Recognition of a WIYLD Domain by a Designed Antibody Fv

The target, from a WIYLD domain-containing protein: MAPNPRVTNAYNAMRTLGISDDEVRPVLKRLLKVYGNSWELIEEDNYQTLVHAYFESMEYQVSTNFFYLSIYTSI

The starting Fv: VH: DVQLQESGPGLVKPSQSLSLTCTVTGYIITPYSRENWIRQFPGNELEWMGYIYYDENLGYNPSLKSRISITRDTSKNQFFLQLNPVTTEDTATYYCARYRAETLTIAYWGQGTLVTVSA VL: DIKMTQSPSLMSASPGEKVTMTCSASSSKGFVYWYQQKPRSSPKPWIYLGSNLYSGVPARFSGSGSGTSYSLTISSMEAEDAATYYCQQHYGRIYTFGAGTKLEIK

Here is the predicted structure of the unmutated complex.
């Protein structure tokens, strides 16, 4: 299946930051769902929203892990 | 829990500089965070002032562009507002706030700090 | 330039009444966002991207609209809904708030 050029361009933009397609894909899918498939909101200002959303997802992931670890490793 | 707290002088004289600090807890400011300043005038009108974004990439309200500076210090988990010079029309409650990309909203707001500009 | 016009500036409703307030934007390129603010509190995100309720917002709230015309509706007014509601739009790096609609309980 030929990739959507907008998907390819988003992956390329994130690769310049060292972020793989596999890491970007769930974030991009989630944003498209929430944004009602508005690519304009994702592409604006050199994909700044996508960059933001990726790092926000990592912050949540880290915070959840710390909470879990805190419960099991109370020292 | 994410918290933002504004601090700085509550009274500033006209023609001087207004400087505010936002101290953040509950998350770490990174180069990829977007931190905002918004103010609310005595008549309750809200005005977005600007944000700072990664690589010192900035968005400023055009009405303030000649007078505003937003900076950050990630080692202290703080970001700052400077407005220079000020007039009495700059009297307002100043909020620092964090934008969330997934909802495209200014999601977390500080409690606000009143700054009065008076002789 | 984005210009936001909210109507009405002030309104009242009794418990159980349906409430609708409107927001007109000068640009059709962005979506409208709503914030609720109670006295002595900072604004809270309430509705994003025109119609999505922010986490914790009661189901009696709804947002609708597209292009330049948006509304916030409360299907059945409750005393806790008394607040000022601001609409907001942004496209690019510029954020603009409406002047607000103050909603009071009768």
């Amino acid at each position: 299946m030929a990739p959507n050029p907008r998907v390819t361009n988003a992956y390329n933009a994130m690769r310049t930051l060292g972020i793989s397609d596999d890491e970007v894909r769930p974030v991009l899918k989630r944003l498209l769902k929430v944004y009602g498939n508005s690519w304009e909101l994702i592409e604006e200002d050199n994909y700044q929203t996508l960059v933001h959303a990726y790092f926000e997802s990592m912050e949540y992931q880290v915070s959840t892990n710390f909470f879990y670890l805190s419960i099991y490793t109370s020292i | 829990d994410v918290q933002l707290q504004e601090s700085g002088p509550g009274l500033v004289k006209p023609s001087q500089s207004l400087s505010l600090t936002c101290t953040v807890t509950g998350y770490i400011i990174t180069p990829y965070s977007r931190e905002n300043w918004i103010r609310q005038f005595p008549g309750n009108e809200l005005e977005w002032m600007g944000y700072i974004y990664y690589d010192e990439n900035l968005g400023y309200n055009p009405s303030l562009k000649s007078r505003i500076s937003i900076t950050r210090d990630t080692s202290k988990n703080q970001f700052f507002l400077q407005l220079n010079p000020v007039t009495t029309e700059d009297t307002a409650t100043y909020y620092c706030a964090r934008y969330r990309a997934e909802t495209l909203t200014i999601a977390y707001w500080g409690q606000g700090t009143l700054v009065t500009v008076s002789a | 330039d984005i210009k936001m016009t909210q109507s009405p500036s002030l309104m009242s409703a009794s418990p159980g009444e349906k409430v609708t307030m409107t927001c007109s934007a000068s640009s059709s390129k962005g979506f409208v966002y709503w914030y609720q603010q109670k006295p002595r509190s900072s604004p809270k995100p309430w509705i994003y991207l025109g119609s999505n309720l922010y986490s914790g917002v009661p189901a009696r709230f709804s947002g609708s609209g597209s292009g330049t015309s948006y509304s916030l509706t409360i299907s059945s007014m409750e005393a806790e809904d008394a607040a000022t509601y601001y609409c907001q739009q942004h496209y690019g790096r510029i954020y603009t708030f409406g002047a607000g609609t103050k909603l009071e309980i009768k």

The site is mostly helical. It offers nonpolar and aromatic side chains (Leu17, Leu31, Val34, Tyr35, Leu41, Val51, Ala53, Phe55), polar ones (Gln48, Thr49, His52), the basic Arg30, and the acidic Glu56, Glu59 and, in a loop, Asp45.

Binder residues are labelled heavy or light and numbered sequentially along each chain, not by an antibody scheme. Every structure and outcome here is computed, and none is measured. Each candidate is compared with the reference, the best design so far. At first this is the starting Fv, which has no reliable pose on the target.

1. Heavy Tyr54, in CDR-H2, changes to Glu. Its original contacts are unknown. With this mutation, predicted binding weakens. The candidate also lacks a reliable pose, so no contact explains the loss, and the reference stays.

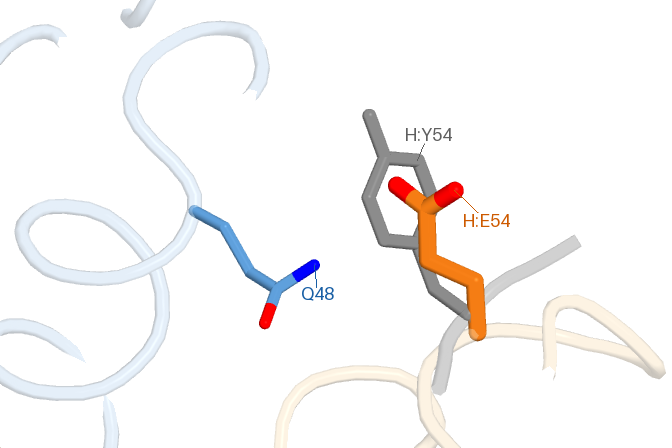
Heavy Tyr54 to Glu beside target Gln48, with the old side chain gray, the new one orange and the target's residues blue. In every panel, a dashed line is a polar contact in that particular model; a bond that most other predictions lack is treated as absent in the text.

2. The same heavy Tyr54 changes to Lys. The model estimates that this leaves binding about the same. The pose remains uncertain, so the different response to a positive charge has no structural explanation. Tyr is retained.

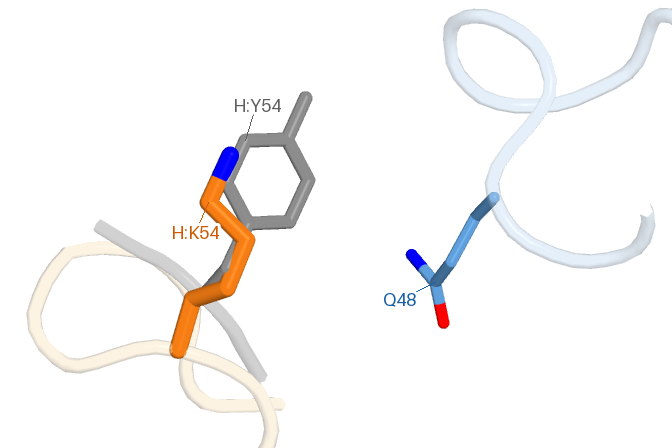
Heavy Tyr54 to Lys beside target Gln48.

3. Heavy Ile28, in CDR-H1 and with no assignable partner, changes to Val. The predicted effect on binding is negligible. Val only grazes target Glu59, which suggests a peripheral position where one methylene matters little. The reference keeps Ile.

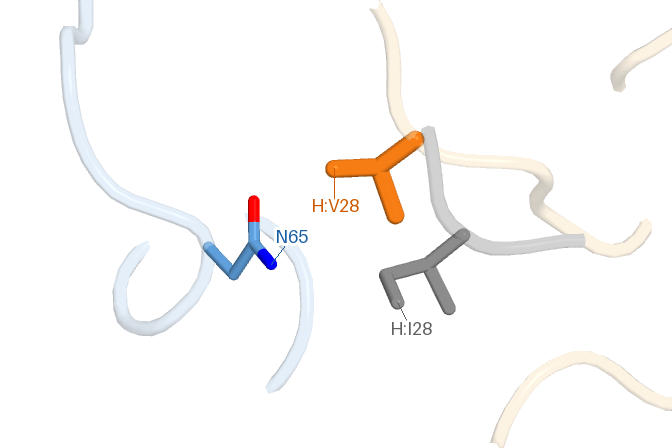
Heavy Ile28 to Val, with target Asn65.

4. Heavy Ala101, in CDR-H3 and likewise unplaced, changes to Lys. The candidate is predicted to underperform the reference and is set aside. A long, charged side chain may be hard to fit in place of a methyl group, but there is no dependable pose to confirm this.

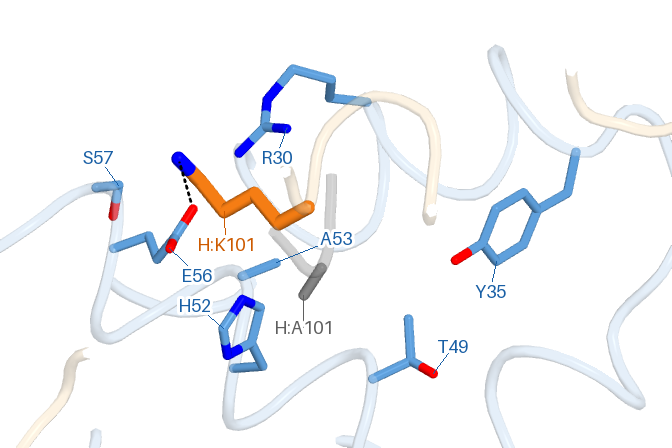
Heavy Ala101 to Lys among target residues including Tyr35, His52, Ala53 and Glu56.

5. Heavy Arg100, another CDR-H3 residue without known contacts, changes to His. With this mutation, modelled binding holds steady. The Fv still finds no definite orientation, so the result says little about the position. Arg stays.

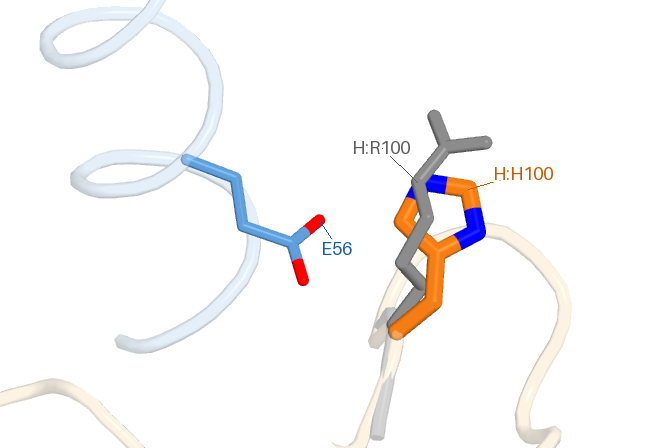
Heavy Arg100 to His beside target Glu56.

6. Heavy Tyr53, in CDR-H2 and with no established partner, changes to Asp. The model estimates that the mutation boosts binding. A pose now emerges in which Asp hydrogen-bonds to target His52. A short carboxylate is a good acceptor for an imidazole NH, and it may fit where the bulky ring could not. This candidate becomes the reference.

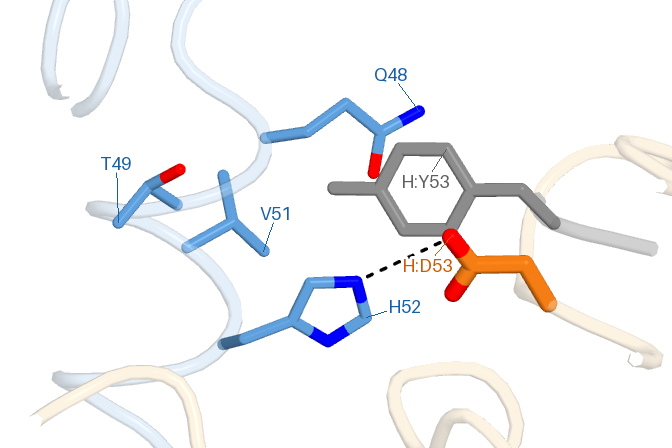
Heavy Tyr53 to Asp, with target Gln48, Thr49, Val51 and His52.

7. Heavy Ser33, in CDR-H1 and just brushing target His52, changes to Asn. The predicted effect is favorable. Asn hydrogen-bonds to target Glu59, plausibly because its amide reaches farther than the serine hydroxyl. Heavy Arg34 also gains a hydrogen bond to target Gln48, while the backbone of heavy Tyr32 loses one to target His52, so the benefit may come partly from a resettled loop. Asn33 is carried forward.

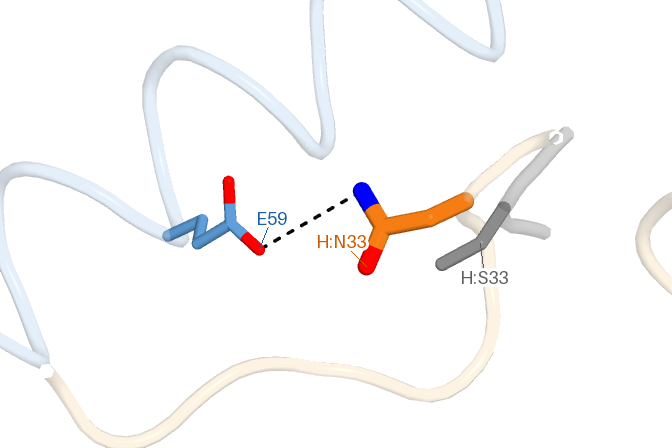
Heavy Ser33 to Asn beside target Glu59.

8. Three mutations come together: heavy Asn33 to Thr, heavy Tyr54 to Glu, and light Phe31 to His in CDR-L1. In the reference, Asn33 bonds to target Glu59, Tyr54 lies against target Gln48 and Val51, and Phe31 rests on target Leu41. The candidate is predicted to outperform the reference and replaces it, with all three mutations.

Thr33 only skims Glu59, and His31 keeps the Leu41 contact. Glu54 lies against both Gln48 and His52 and hydrogen-bonds to each. Heavy Asp53 moves its hydrogen bond from His52 to Gln48, and heavy Tyr99 no longer packs against His52. Heavy Tyr32 gains contact with target Val51, as does light Tyr48 with target Val34. The new polar network is a plausible source of the gain, though this candidate isolates no mutation. Glu54 alone was predicted to weaken the starting Fv, so its value probably depends on its neighbors and on an established pose.

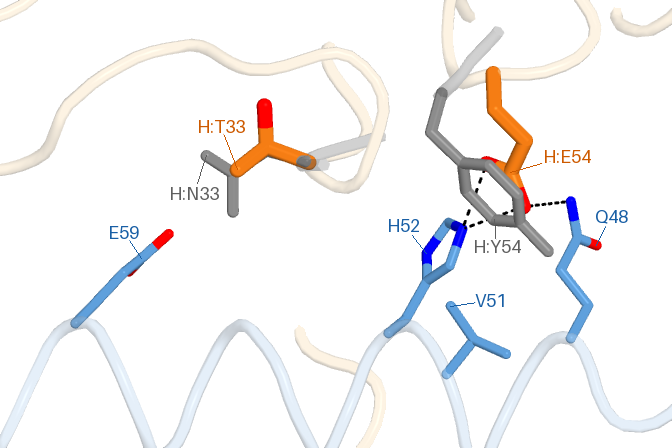
Heavy Tyr54 to Glu and heavy Asn33 to Thr, with target Gln48, Val51, His52 and Glu59.

9. Heavy Arg34, in CDR-H1 and hydrogen-bonded to target Gln48, changes to Lys. With Lys, predicted binding is essentially unchanged. The bond survives and Lys adds contact with target His52, but heavy Asp55 comes close to the like-charged target Asp45. These effects may cancel, and either basic side chain seems an adequate donor. Arg is kept.

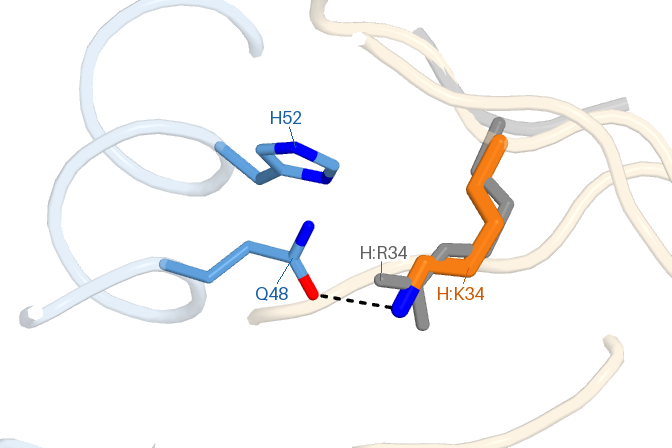
Heavy Arg34 to Lys, with target Gln48 and His52.

10. Heavy Tyr99 changes to Val and heavy Glu102 to Tyr, both in CDR-H3, along with the framework mutation light Tyr48 to Leu. Tyr99 lightly touches target Thr49, His52 and Glu56, Glu102 forms a salt bridge with target Arg30, and Tyr48 lies against target Val34. The model estimates that the combination greatly diminishes binding, and the pose becomes unreliable. Losing an ion pair and two aromatic surfaces could account for this, but the blame cannot be divided. None is adopted.

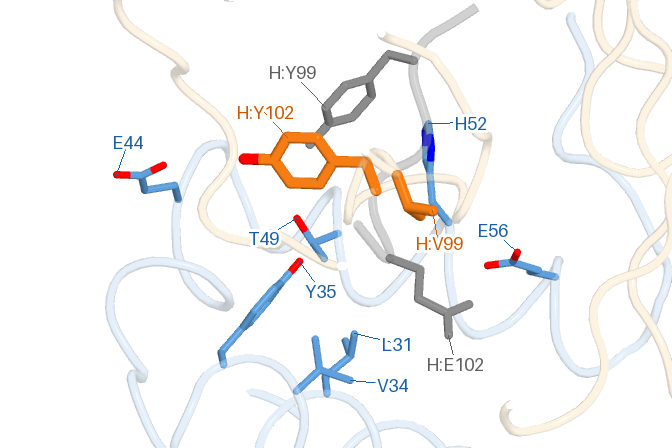
Heavy Glu102 to Tyr and heavy Tyr99 to Val, with target residues including Val34, Tyr35, Thr49, His52 and Glu56.

11. Light Arg93, in CDR-L3 and salt-bridged to target Asp45, changes to Gly. The predicted effect is strongly unfavorable. Gly makes no lasting contact with the target, and a new backbone hydrogen bond from heavy Glu102 to target Glu56 does not compensate. The lost ion pair is the likely cause, so Arg stays.

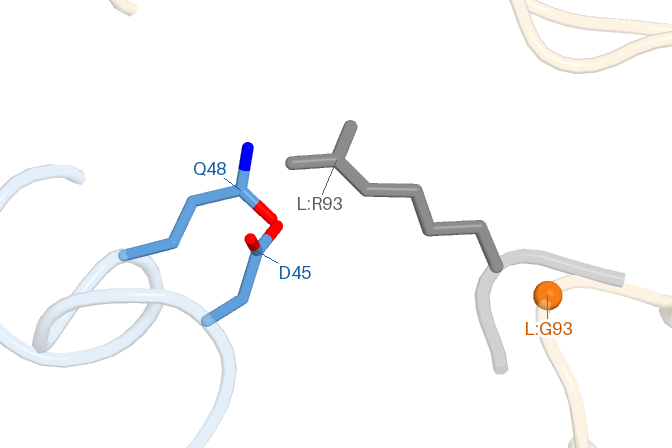
Light Arg93 to Gly, with target Asp45 and Gln48.

12. Heavy Thr33, in marginal contact with target Glu59, changes back to Asn. The candidate is predicted to perform like the reference, which stands. Asn now also only grazes Glu59, without its earlier hydrogen bond. The gain in candidate 8 therefore probably owes more to heavy Glu54, light His31 or both than to Thr.

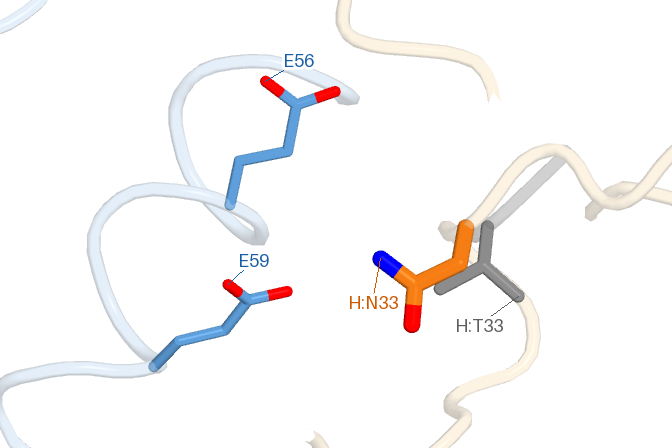
Heavy Thr33 to Asn, with target Glu56 and Glu59.

13. Three heavy-chain mutations are combined: Ile28 to Leu, Tyr32 to Asp and Arg100 to Tyr. Ile28 brushes target Glu59, Tyr32 covers target Val51 and Phe55, and Arg100 lies along target Glu56 and forms a salt bridge with it. With these mutations, predicted binding weakens sharply, and no reliable pose remains. Asp is a poor partner for a nonpolar patch and Tyr cannot replace a positive charge, so either may contribute, although neither is tested alone. The reference is unchanged.

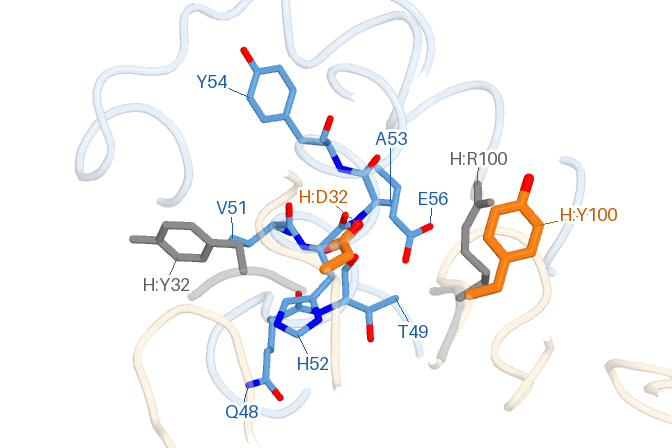
Heavy Tyr32 to Asp and heavy Arg100 to Tyr, laid onto the reference pose, with target residues including Val51, His52 and Glu56.

14. Heavy Thr33, at the fringe of target Glu59, changes to Ile. The model estimates a large loss of binding. Ile presses against target Glu56, while heavy Arg100 loses both its packing and its salt bridge there. Heavy Glu54 also loses its packing against target Gln48, and new contacts of heavy Glu102 with target Arg30 and Leu31 do not make up the difference. Unlike the polar Thr and Asn, Ile appears to crowd an ion pair while offering the carboxylate nothing in return. Thr is retained.

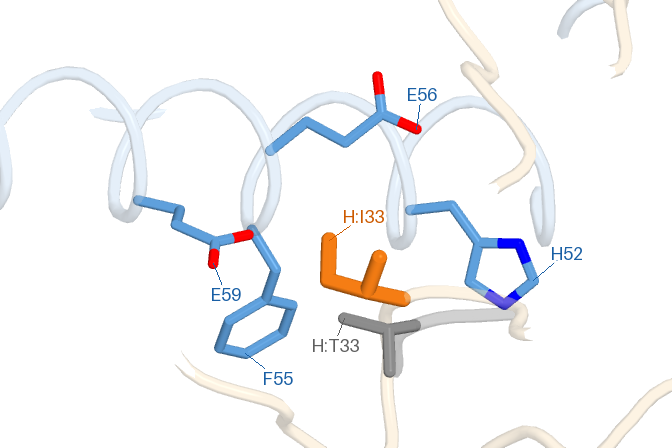
Heavy Thr33 to Ile, with target His52, Phe55, Glu56 and Glu59.

15. Light Arg93, the ionic partner of target Asp45, changes to Tyr. The modelled effect is strongly unfavorable, and Arg stays. Like Gly, Tyr holds no stable contact with the target, and the same backbone bond appears between heavy Glu102 and target Glu56. Since a large neutral residue fares as poorly as a tiny one, the position probably needs charge more than bulk.

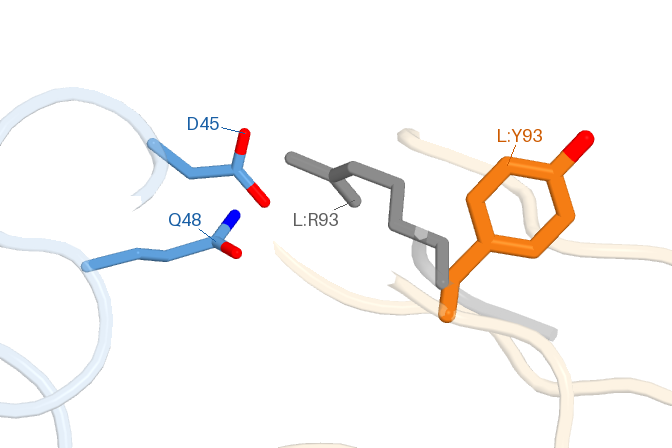
Light Arg93 to Tyr, with target Asp45 and Gln48.

16. Heavy Leu104, in CDR-H3 and resting on target Tyr35 and Leu41, changes to Val. The candidate is predicted to underperform the reference, so Leu is kept. Val still meets Tyr35 but no longer Leu41, and is apparently too short to span both.

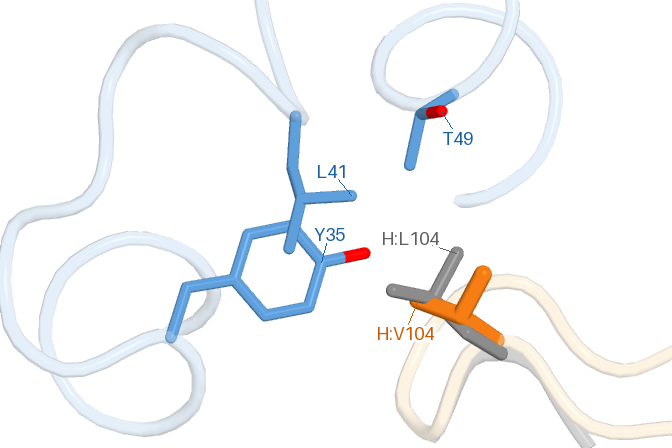
Heavy Leu104 to Val, with target Tyr35, Leu41 and Thr49.

The best design is candidate 8, which differs from the start by heavy Ser33 to Thr, Tyr53 to Asp and Tyr54 to Glu, and light Phe31 to His. It is predicted to bind far better than the starting Fv, with moderate confidence in the modelled interface.

Its sequence: VH: DVQLQESGPGLVKPSQSLSLTCTVTGYIITPYTRENWIRQFPGNELEWMGYIDEDENLGYNPSLKSRISITRDTSKNQFFLQLNPVTTEDTATYYCARYRAETLTIAYWGQGTLVTVSA VL: DIKMTQSPSLMSASPGEKVTMTCSASSSKGHVYWYQQKPRSSPKPWIYLGSNLYSGVPARFSGSGSGTSYSLTISSMEAEDAATYYCQQHYGRIYTFGAGTKLEIK

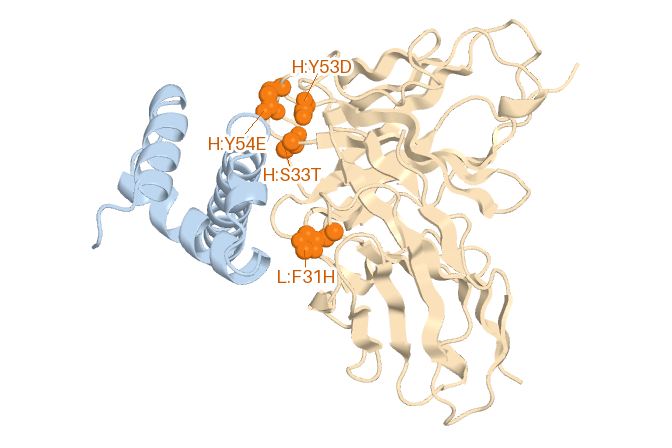
The whole final complex, with the target pale blue, the binder pale orange and the side chains that differ from the start as orange spheres.

On this target, the predictions favor a polar center supported by ion pairs and nonpolar packing. Target Gln48 and His52 take hydrogen-bond acceptors at heavy 53 and 54, with Glu54 favored only in combination, and Gln48 also takes Arg or Lys at heavy 34. Among the ion pairs, light Arg93 with target Asp45 has the clearest support. The others join heavy Arg98, Arg100 and Glu102 to target Glu59, Glu56 and Arg30, respectively.

For packing, the model favors a side chain with the reach of Leu at heavy 104, against target Tyr35 and Leu41. Heavy Tyr32 covers target Val51 and Phe55, while light His31, Tyr48 and Leu49 share target Leu41, Val34 and Tyr35. Heavy Ala101 sits against target His52 and Ala53 and bonds through its backbone to Tyr35 and Glu56, so it is probably best kept small.

The predictions argue against a larger nonpolar residue at heavy 33, where Thr or Asn serves, and against neutralizing light 93 or shortening heavy 104. They also disfavor giving up salt bridges and aromatic contacts together.